# Editing a nanobody against a RelE/ParE family toxin

The target was a bacterial toxin of the type II toxin-antitoxin RelE/ParE family: MMDDQKRVTVAFYRTNLGREPVREWLKALDPADRKIVGDDLQTLEYGWPLGMPLCRAIRSHKGLWEVRSNLSSGRIARVLFCMVGGRMVLLHAFIKKTQKTPDHELNVAAKRMKGEKDD

The starting nanobody, numbered sequentially along its chain, was: QVQLQESGGGLVQAGGSLRLSCAASGNILGAILAGWYRQAPGKERELVAGITSSRQLLYADSVKGRFTISRDNAKNTVYLQMNSLKPEDTAVYYCAVLLRNAVNRDSAYQYWGQGTQVTVSS

In silico complex, binder last:
Amino acid sequence: MMDDQKRVTVAFYRTNLGREPVREWLKALDPADRKIVGDDLQTLEYGWPLGMPLCRAIRSHKGLWEVRSNLSSGRIARVLFCMVGGRMVLLHAFIKKTQKTPDHELNVAAKRMKGEKDD
Amino acid sequence: QVQLQESGGGLVQAGGSLRLSCAASGNILGAILAGWYRQAPGKERELVAGITSSRQLLYADSVKGRFTISRDNAKNTVYLQMNSLKPEDTAVYYCAVLLRNAVNRDSAYQYWGQGTQVTVSS
Repeated sequence: MMDDQKRVTVAFYRTNLGREPVREWLKALDPADRKIVGDDLQTLEYGWPLGMPLCRAIRSHKGLWEVRSNLSSGRIARVLFCMVGGRMVLLHAFIKKTQKTPDHELNVAAKRMKGEKDD
Repeated sequence: QVQLQESGGGLVQAGGSLRLSCAASGNILGAILAGWYRQAPGKERELVAGITSSRQLLYADSVKGRFTISRDNAKNTVYLQMNSLKPEDTAVYYCAVLLRNAVNRDSAYQYWGQGTQVTVSS
């Protein structure tokens, strides 16, 4: 058995009140969908960087990335993250059938990313 | 435990094709990722192509449109069809499988084959 070192490590954004929105979002998913998203995140941990269809940079917001997971229902889960010191910090997550990420979702993630990078 | 055996490597002229096979001794149907990495001299090992647990196909940008990954579930075998080969594709190609750690879900087990040399001459 070989256990190679991860290239990056998933971490959860934490609000000022100590909540972890993406962790809570994952816990609320049906078990099958949670497994799909979790597997895709682990794929990135061991294979970063990866491109479409799994992962892409958000060109409108420098430093912001998204993971795209094809859920069992046919919906697409999107997890927005940034990289800080070898950590994939999971900022915001939502489910959409469309390819384009709505501006509201991007704004939430961008605000959180600013807090992670200003330190 | 999973044992992985690659075959199909060799010497080929630029523009040619090769098909790599990876036979697995253990069940890989539920793998987080099953696929191929490569390592050229002086470079880090990189993911070339993979199949996720949700059956999404992944490719490195440098091989998109030229390489095709597939899996035969009955034979527990993963394939990499490499077309339009370039000298830059010269590397040792490794079959790899990422499996869940049932005991510690924060980590996974990455299994590797021994590697097969692919050499593309100009």

All structures and effects on binding described here were computed, not measured.

## Alanine 108 to serine

Changing alanine 108 to serine in CDR3 was predicted to be neutral. Alanine had rested against the target's Tyr46 and hydrogen-bonded to it through the backbone, whereas serine bonded to the target's Gln42. Other contacts came and went, including a new salt bridge from the binder's Glu44 to the target's Arg7, and the exchanges apparently balanced. The starting design remained the template.

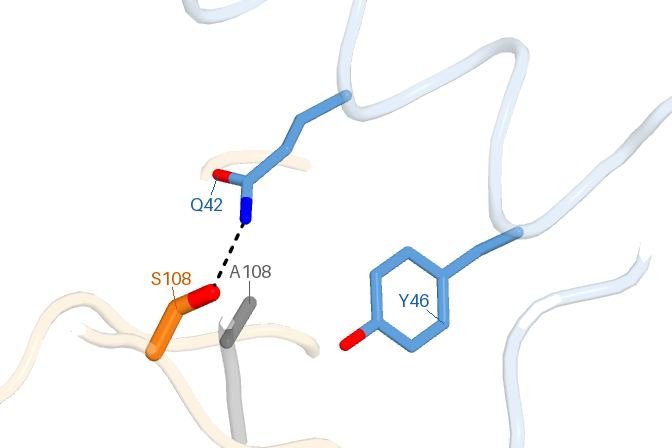
Alanine 108 to serine beside the target's Gln42 and Tyr46, with the old side chain gray, the new one orange and target residues blue. In every panel, a dashed line is a polar contact in that particular model; the text goes by what most predictions agree on, which may be fewer bonds.

## Arginine 100 to tryptophan

The edit of arginine 100 to tryptophan, also in CDR3, gave a far poorer predicted binder. Although close to the target's positively charged Lys35, arginine had formed a salt bridge with the helical Asp39. The variant could not be placed reliably on the toxin, plausibly because an uncharged indole cannot supply that pairing.

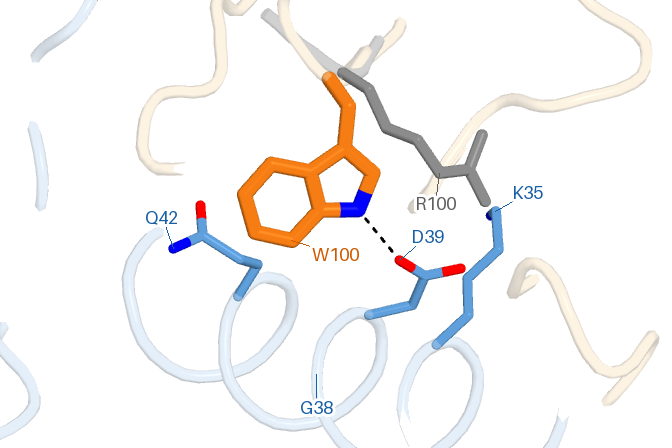
Arginine 100 to tryptophan near the target's Lys35, Asp39 and Gln42.

## Serine 53 to tyrosine

In CDR2, serine 53 to tyrosine was predicted to be strongly deleterious. Serine had hydrogen-bonded to the target's Asp39, and no dependable complex emerged with tyrosine. Its hydroxyl lies much farther from the backbone and may have been unable to meet the same carboxylate.

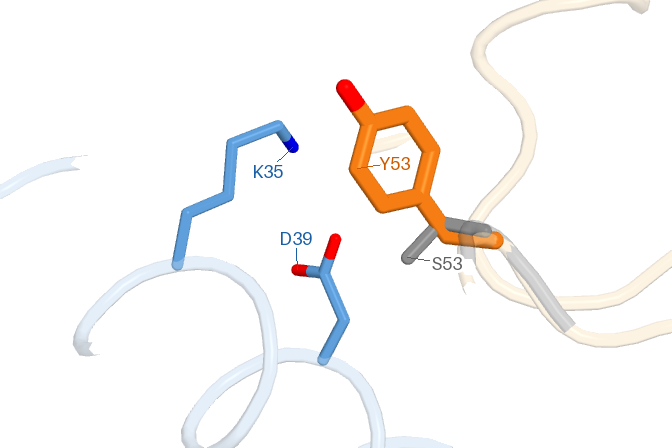
Serine 53 to tyrosine near the target's Lys35 and Asp39.

## Isoleucine 32 to proline

Predicted binding was essentially unchanged by isoleucine 32 to proline in CDR1. Isoleucine had lain against the target's Asp39 and Gln42. Proline kept the Asp39 contact and added a backbone hydrogen bond to the target's Thr43, while the binder's Leu98 picked up Gln42. A compact nonpolar ring seemed an adequate substitute, but the template was retained.

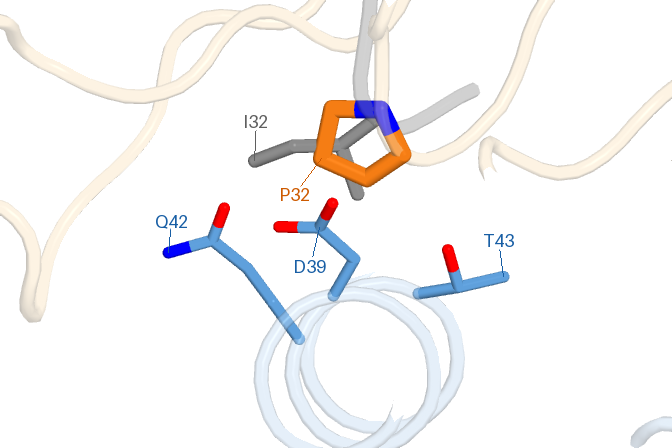
Isoleucine 32 to proline beside the target's Asp39, Gln42 and Thr43.

## Leucine 57 to histidine

The variant carrying leucine 57 to histidine in CDR2 was expected to be a weaker binder. Both residues only grazed the target's Pro53, so the contacts did not explain the decline.

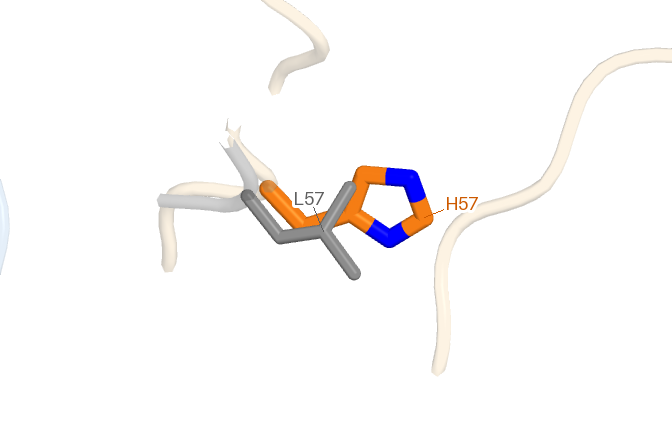
Leucine 57 to histidine, with no target residue near enough to draw.

## Arginine 100 to tyrosine

Arginine 100 to tyrosine was predicted to be highly deleterious, and left the binding arrangement uncertain. Tyrosine can donate a hydrogen bond but offers the target's Asp39 no opposite charge. Together with tryptophan, it suggested that the salt bridge mattered, although aromatic bulk could also have been responsible.

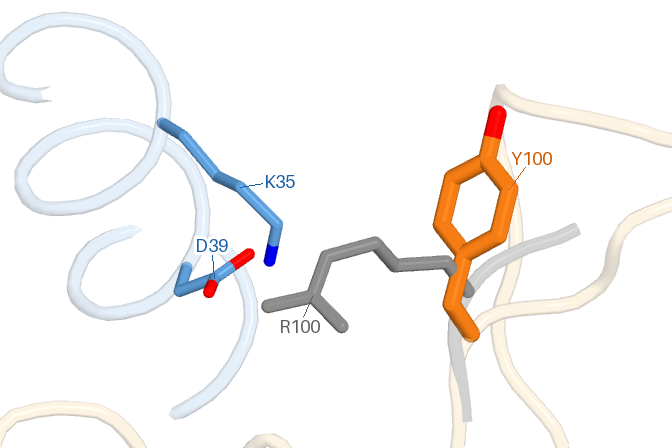
Arginine 100 to tyrosine near the target's Lys35 and Asp39.

## Serine 107 to methionine

Serine 107 to methionine in CDR3 had a neutral predicted effect. Serine had only skimmed the target's Lys6, Gln42 and Tyr46, while the longer methionine settled against Lys6. The binder's Arg100 and Asp106 also gained hydrogen bonds to Gln42. These additions brought no net benefit, and the edit was not kept.

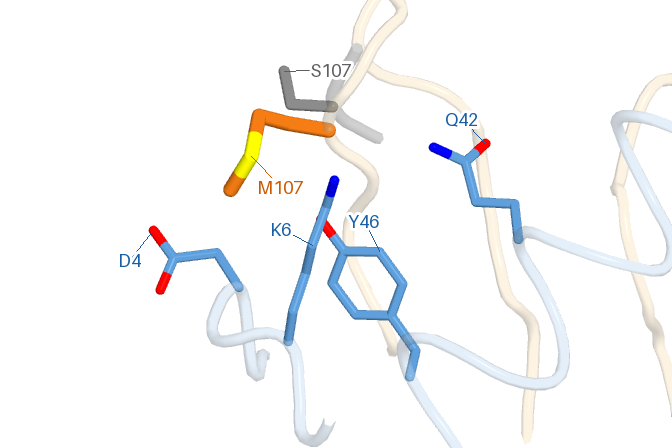
Serine 107 to methionine among the target's Asp4, Lys6, Gln42 and Tyr46.

## Arginine 105 to asparagine

A poorer predicted binder resulted from arginine 105 to asparagine in CDR3. Either residue made only marginal contact with the target's Gln42, and the variant even gained contacts through the binder's Ile32 and Asp106. The local interactions therefore left the outcome unexplained.

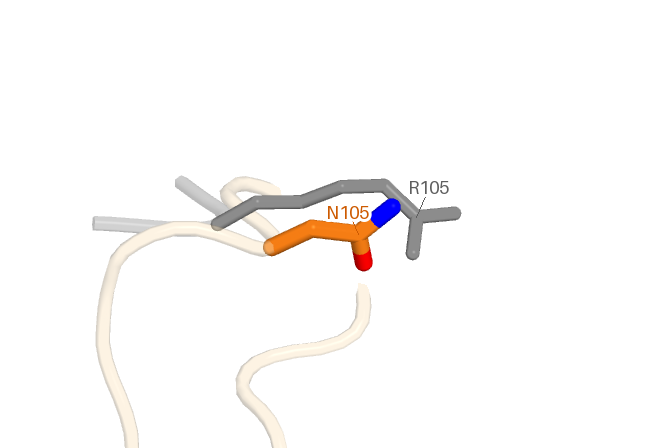
Arginine 105 to asparagine, with no target residue within drawing range.

## Leucine 58 to aspartate

With leucine 58 to aspartate in CDR2, the nanobody was expected to be a much weaker binder. Leucine had covered Pro53 and Leu54, a hydrophobic patch on a target loop, and the variant found no convincing position on the toxin. Burying a carboxylate there would probably strip away its water without providing a polar partner.

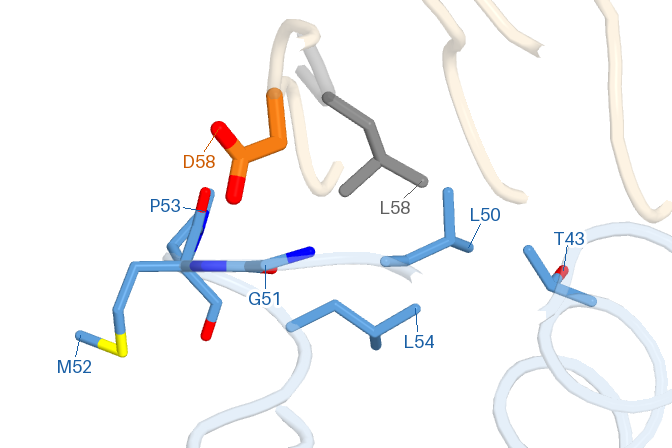
Leucine 58 to aspartate, overlaid on the template's pose, near the target's Leu50, Pro53 and Leu54.

## Leucine 58 to methionine

Leucine 58 to methionine was predicted to be neutral. Methionine preserved the packing against the target's Pro53 and Leu54, suggesting that this patch needed nonpolar surface more than leucine's exact shape. The template kept its leucine.

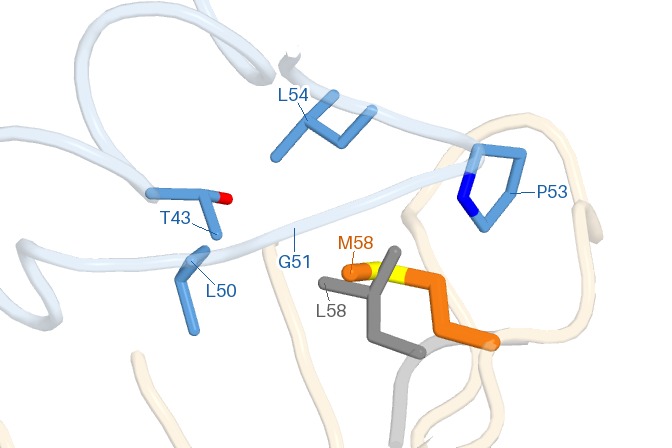
Leucine 58 to methionine near the target's Leu50, Pro53 and Leu54.

## Isoleucine 32 to glutamate

The prediction for isoleucine 32 to glutamate was strongly deleterious, with no trustworthy model of the complex. The edit put a negative charge where a hydrocarbon side chain had met the target's Asp39, so repulsion and the cost of burying a charge were both plausible causes.

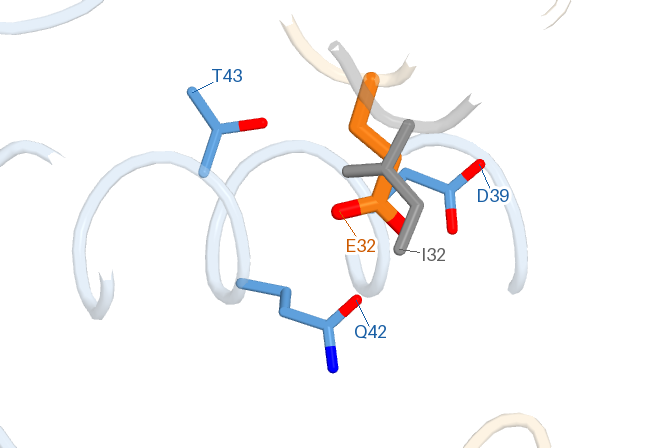
Isoleucine 32 to glutamate beside the target's Asp39, Gln42 and Thr43.

## Glutamine 56 to aspartate

Glutamine 56 to aspartate in CDR2 made a much poorer predicted binder. Glutamine had leaned on the target's Pro53, but the variant's placement was unresolved. A shorter, charged side chain may have suited the proline ring badly, particularly with the target's Asp40 nearby.

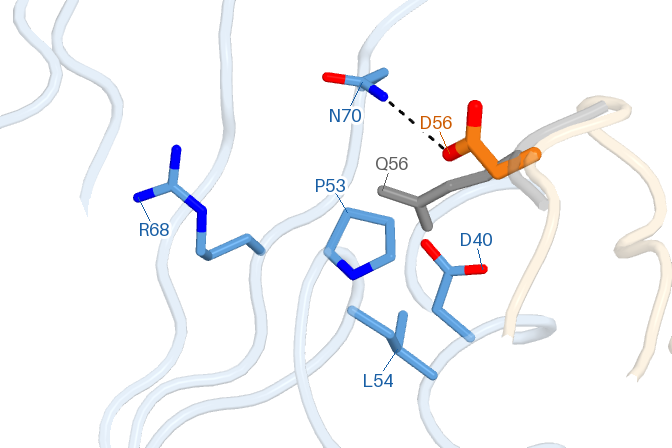
Glutamine 56 to aspartate near the target's Asp40, Pro53, Arg68 and Asn70.

## Isoleucine 32 to arginine

Replacing the same CDR1 residue, isoleucine 32 to arginine, was expected to give a far weaker binder. Arginine might have paired with the target's Asp39, yet no reliable complex was obtained. Since both charges fared badly and proline was tolerated, the position appeared to prefer a modest nonpolar side chain.

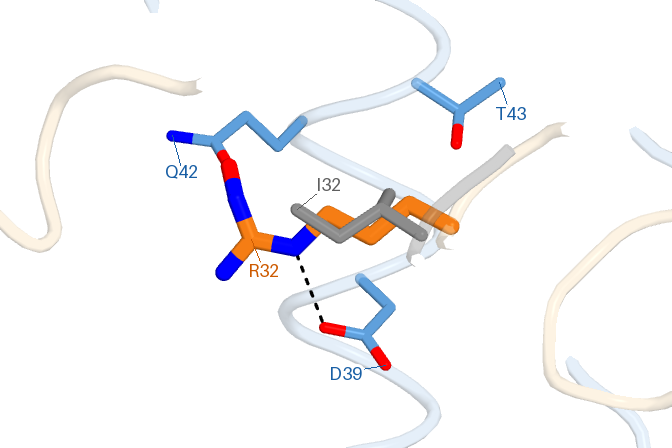
Isoleucine 32 to arginine beside the target's Asp39, Gln42 and Thr43.

## Glutamine 110 to tryptophan

Glutamine 110 to tryptophan in CDR3 was predicted to be beneficial. Glutamine had merely brushed the target's Met2, Asp3 and Tyr46. Tryptophan lay against Tyr46 and hydrogen-bonded to its backbone, as an indole can with its broad face and NH group. Hydrogen bonds also appeared from the binder's Ile32, Gln56 and Arg100 to the target's Thr43, Arg68 backbone and Gln42, respectively. The gain may thus have reflected better seating across the interface. This variant became the template.

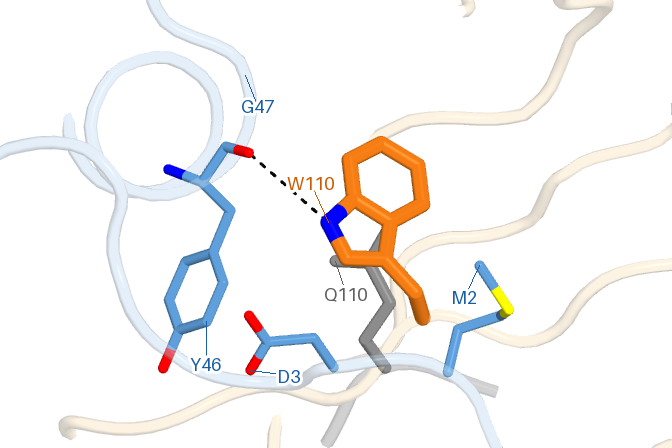
Glutamine 110 to tryptophan among the target's Met2, Asp3, Tyr46 and Gly47.

## Tyrosine 109 to lysine

The neighboring edit, tyrosine 109 to lysine, yielded a better predicted binder. Tyrosine had rested on the target's Met1 and Asp4, whereas lysine made only faint contact with Asp4. Packing did not account for the improvement, and no salt bridge appeared, although a positive charge may have suited the target's acidic Asp3 and Asp4. Lys109 joined Trp110 in the template.

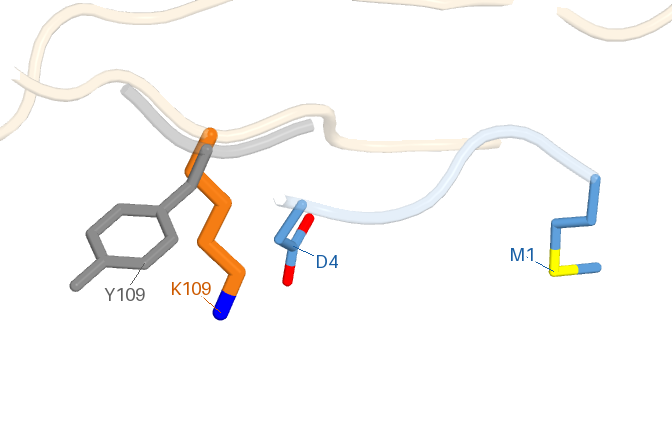
Tyrosine 109 to lysine near the target's Met1 and Asp4.

## Isoleucine 32 to leucine

The variant with isoleucine 32 to leucine was expected to be a stronger binder. Leucine kept isoleucine's contacts with the target's Asp39 and Gln42, and the backbone bond to Thr43. Elsewhere, the binder's Lys109 met the target's Asp3 and Trp110 formed a main-chain hydrogen bond with it, while the binder's Leu33, Ser53 and Gln56 lost some packing. Moving the side chain's branch point may have let the nanobody settle differently. The edit was carried into the template.

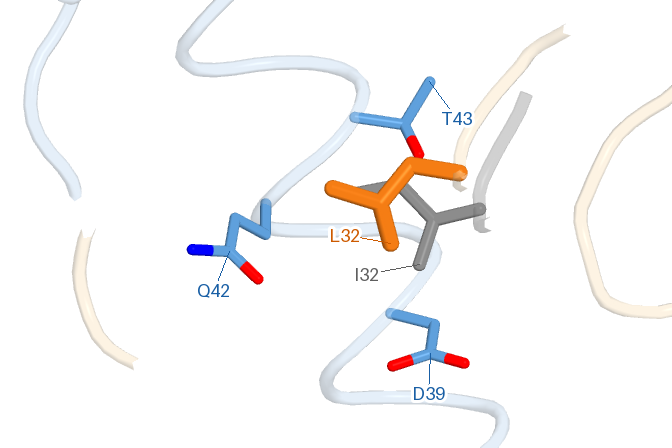
Isoleucine 32 to leucine beside the target's Asp39, Gln42 and Thr43.

## Arginine 105 to asparagine on the updated template

On this template, arginine 105 to asparagine was predicted to be neutral. Both residues hydrogen-bonded to the target's Gln42 through their backbone, which needs no particular side chain. The same edit had been deleterious in the starting design, so its predicted effect seemed to depend on context. Arginine was retained.

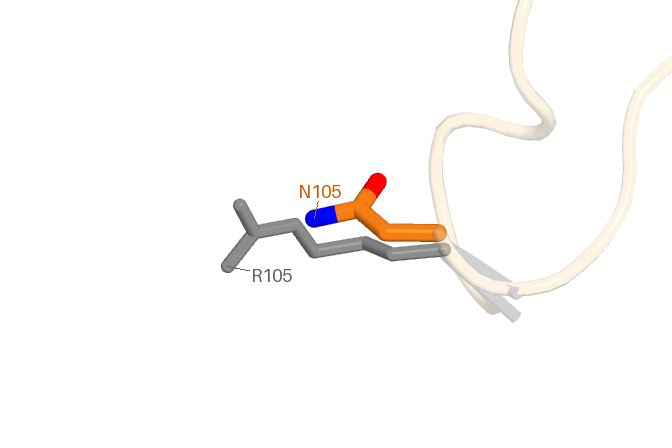
Arginine 105 to asparagine on the updated template, with no target residue close enough to show.

## Serine 53 to histidine

Serine 53 to histidine left predicted binding about the same. Histidine maintained the hydrogen bond to the target's Asp39, and the binder's Gln56 gained contact with the target's Leu54. Its shorter ring may have positioned a donor where tyrosine could not, though the two were tested on different templates. Serine stayed.

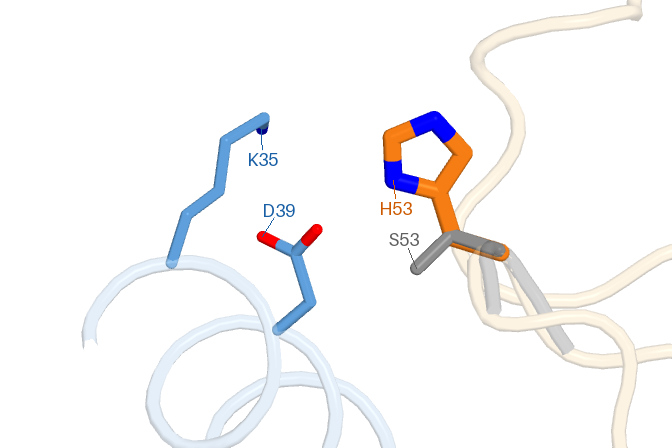
Serine 53 to histidine near the target's Lys35 and Asp39.

## What the predictions favor

The best design combined glutamine 110 to tryptophan, tyrosine 109 to lysine and isoleucine 32 to leucine. It was a far better predicted binder than the start, with a confidently modelled interface.

Its sequence was: QVQLQESGGGLVQAGGSLRLSCAASGNILGALLAGWYRQAPGKERELVAGITSSRQLLYADSVKGRFTISRDNAKNTVYLQMNSLKPEDTAVYYCAVLLRNAVNRDSAKWYWGQGTQVTVSS

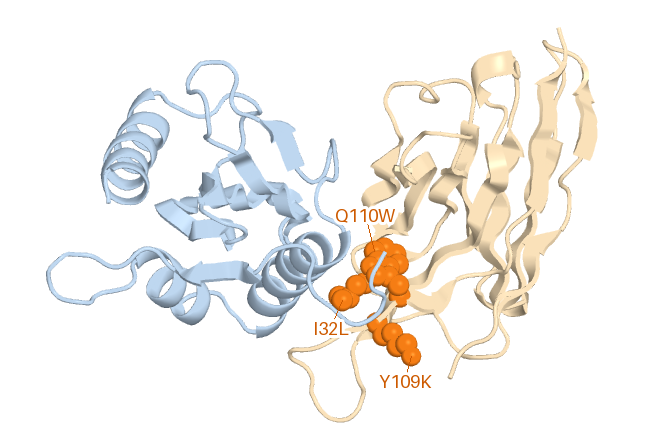
The final complex, with the target pale blue, the binder pale orange and the side chains that differ from the start as orange spheres.

Along the target's helix, the predictions favored surrounding Asp39 with the binder's Arg100 as a salt-bridge partner, a donor such as serine or histidine at position 53, and a nonpolar residue at 32, preferably leucine. The target's Tyr46 was best served by tryptophan at binder position 110, alongside Leu98 and Ala108.

On the target's loops, the Pro53 and Leu54 patch suited leucine or methionine at binder position 58, with glutamine at 56. Near the acidic Asp3 and Asp4, lysine was preferred to tyrosine at binder position 109.

The predictions argued most strongly against charge at binder position 32, aspartate at 56 or 58, tyrosine at 53, and aromatic replacements for Arg100. Histidine at 57 was also disfavored, though less severely.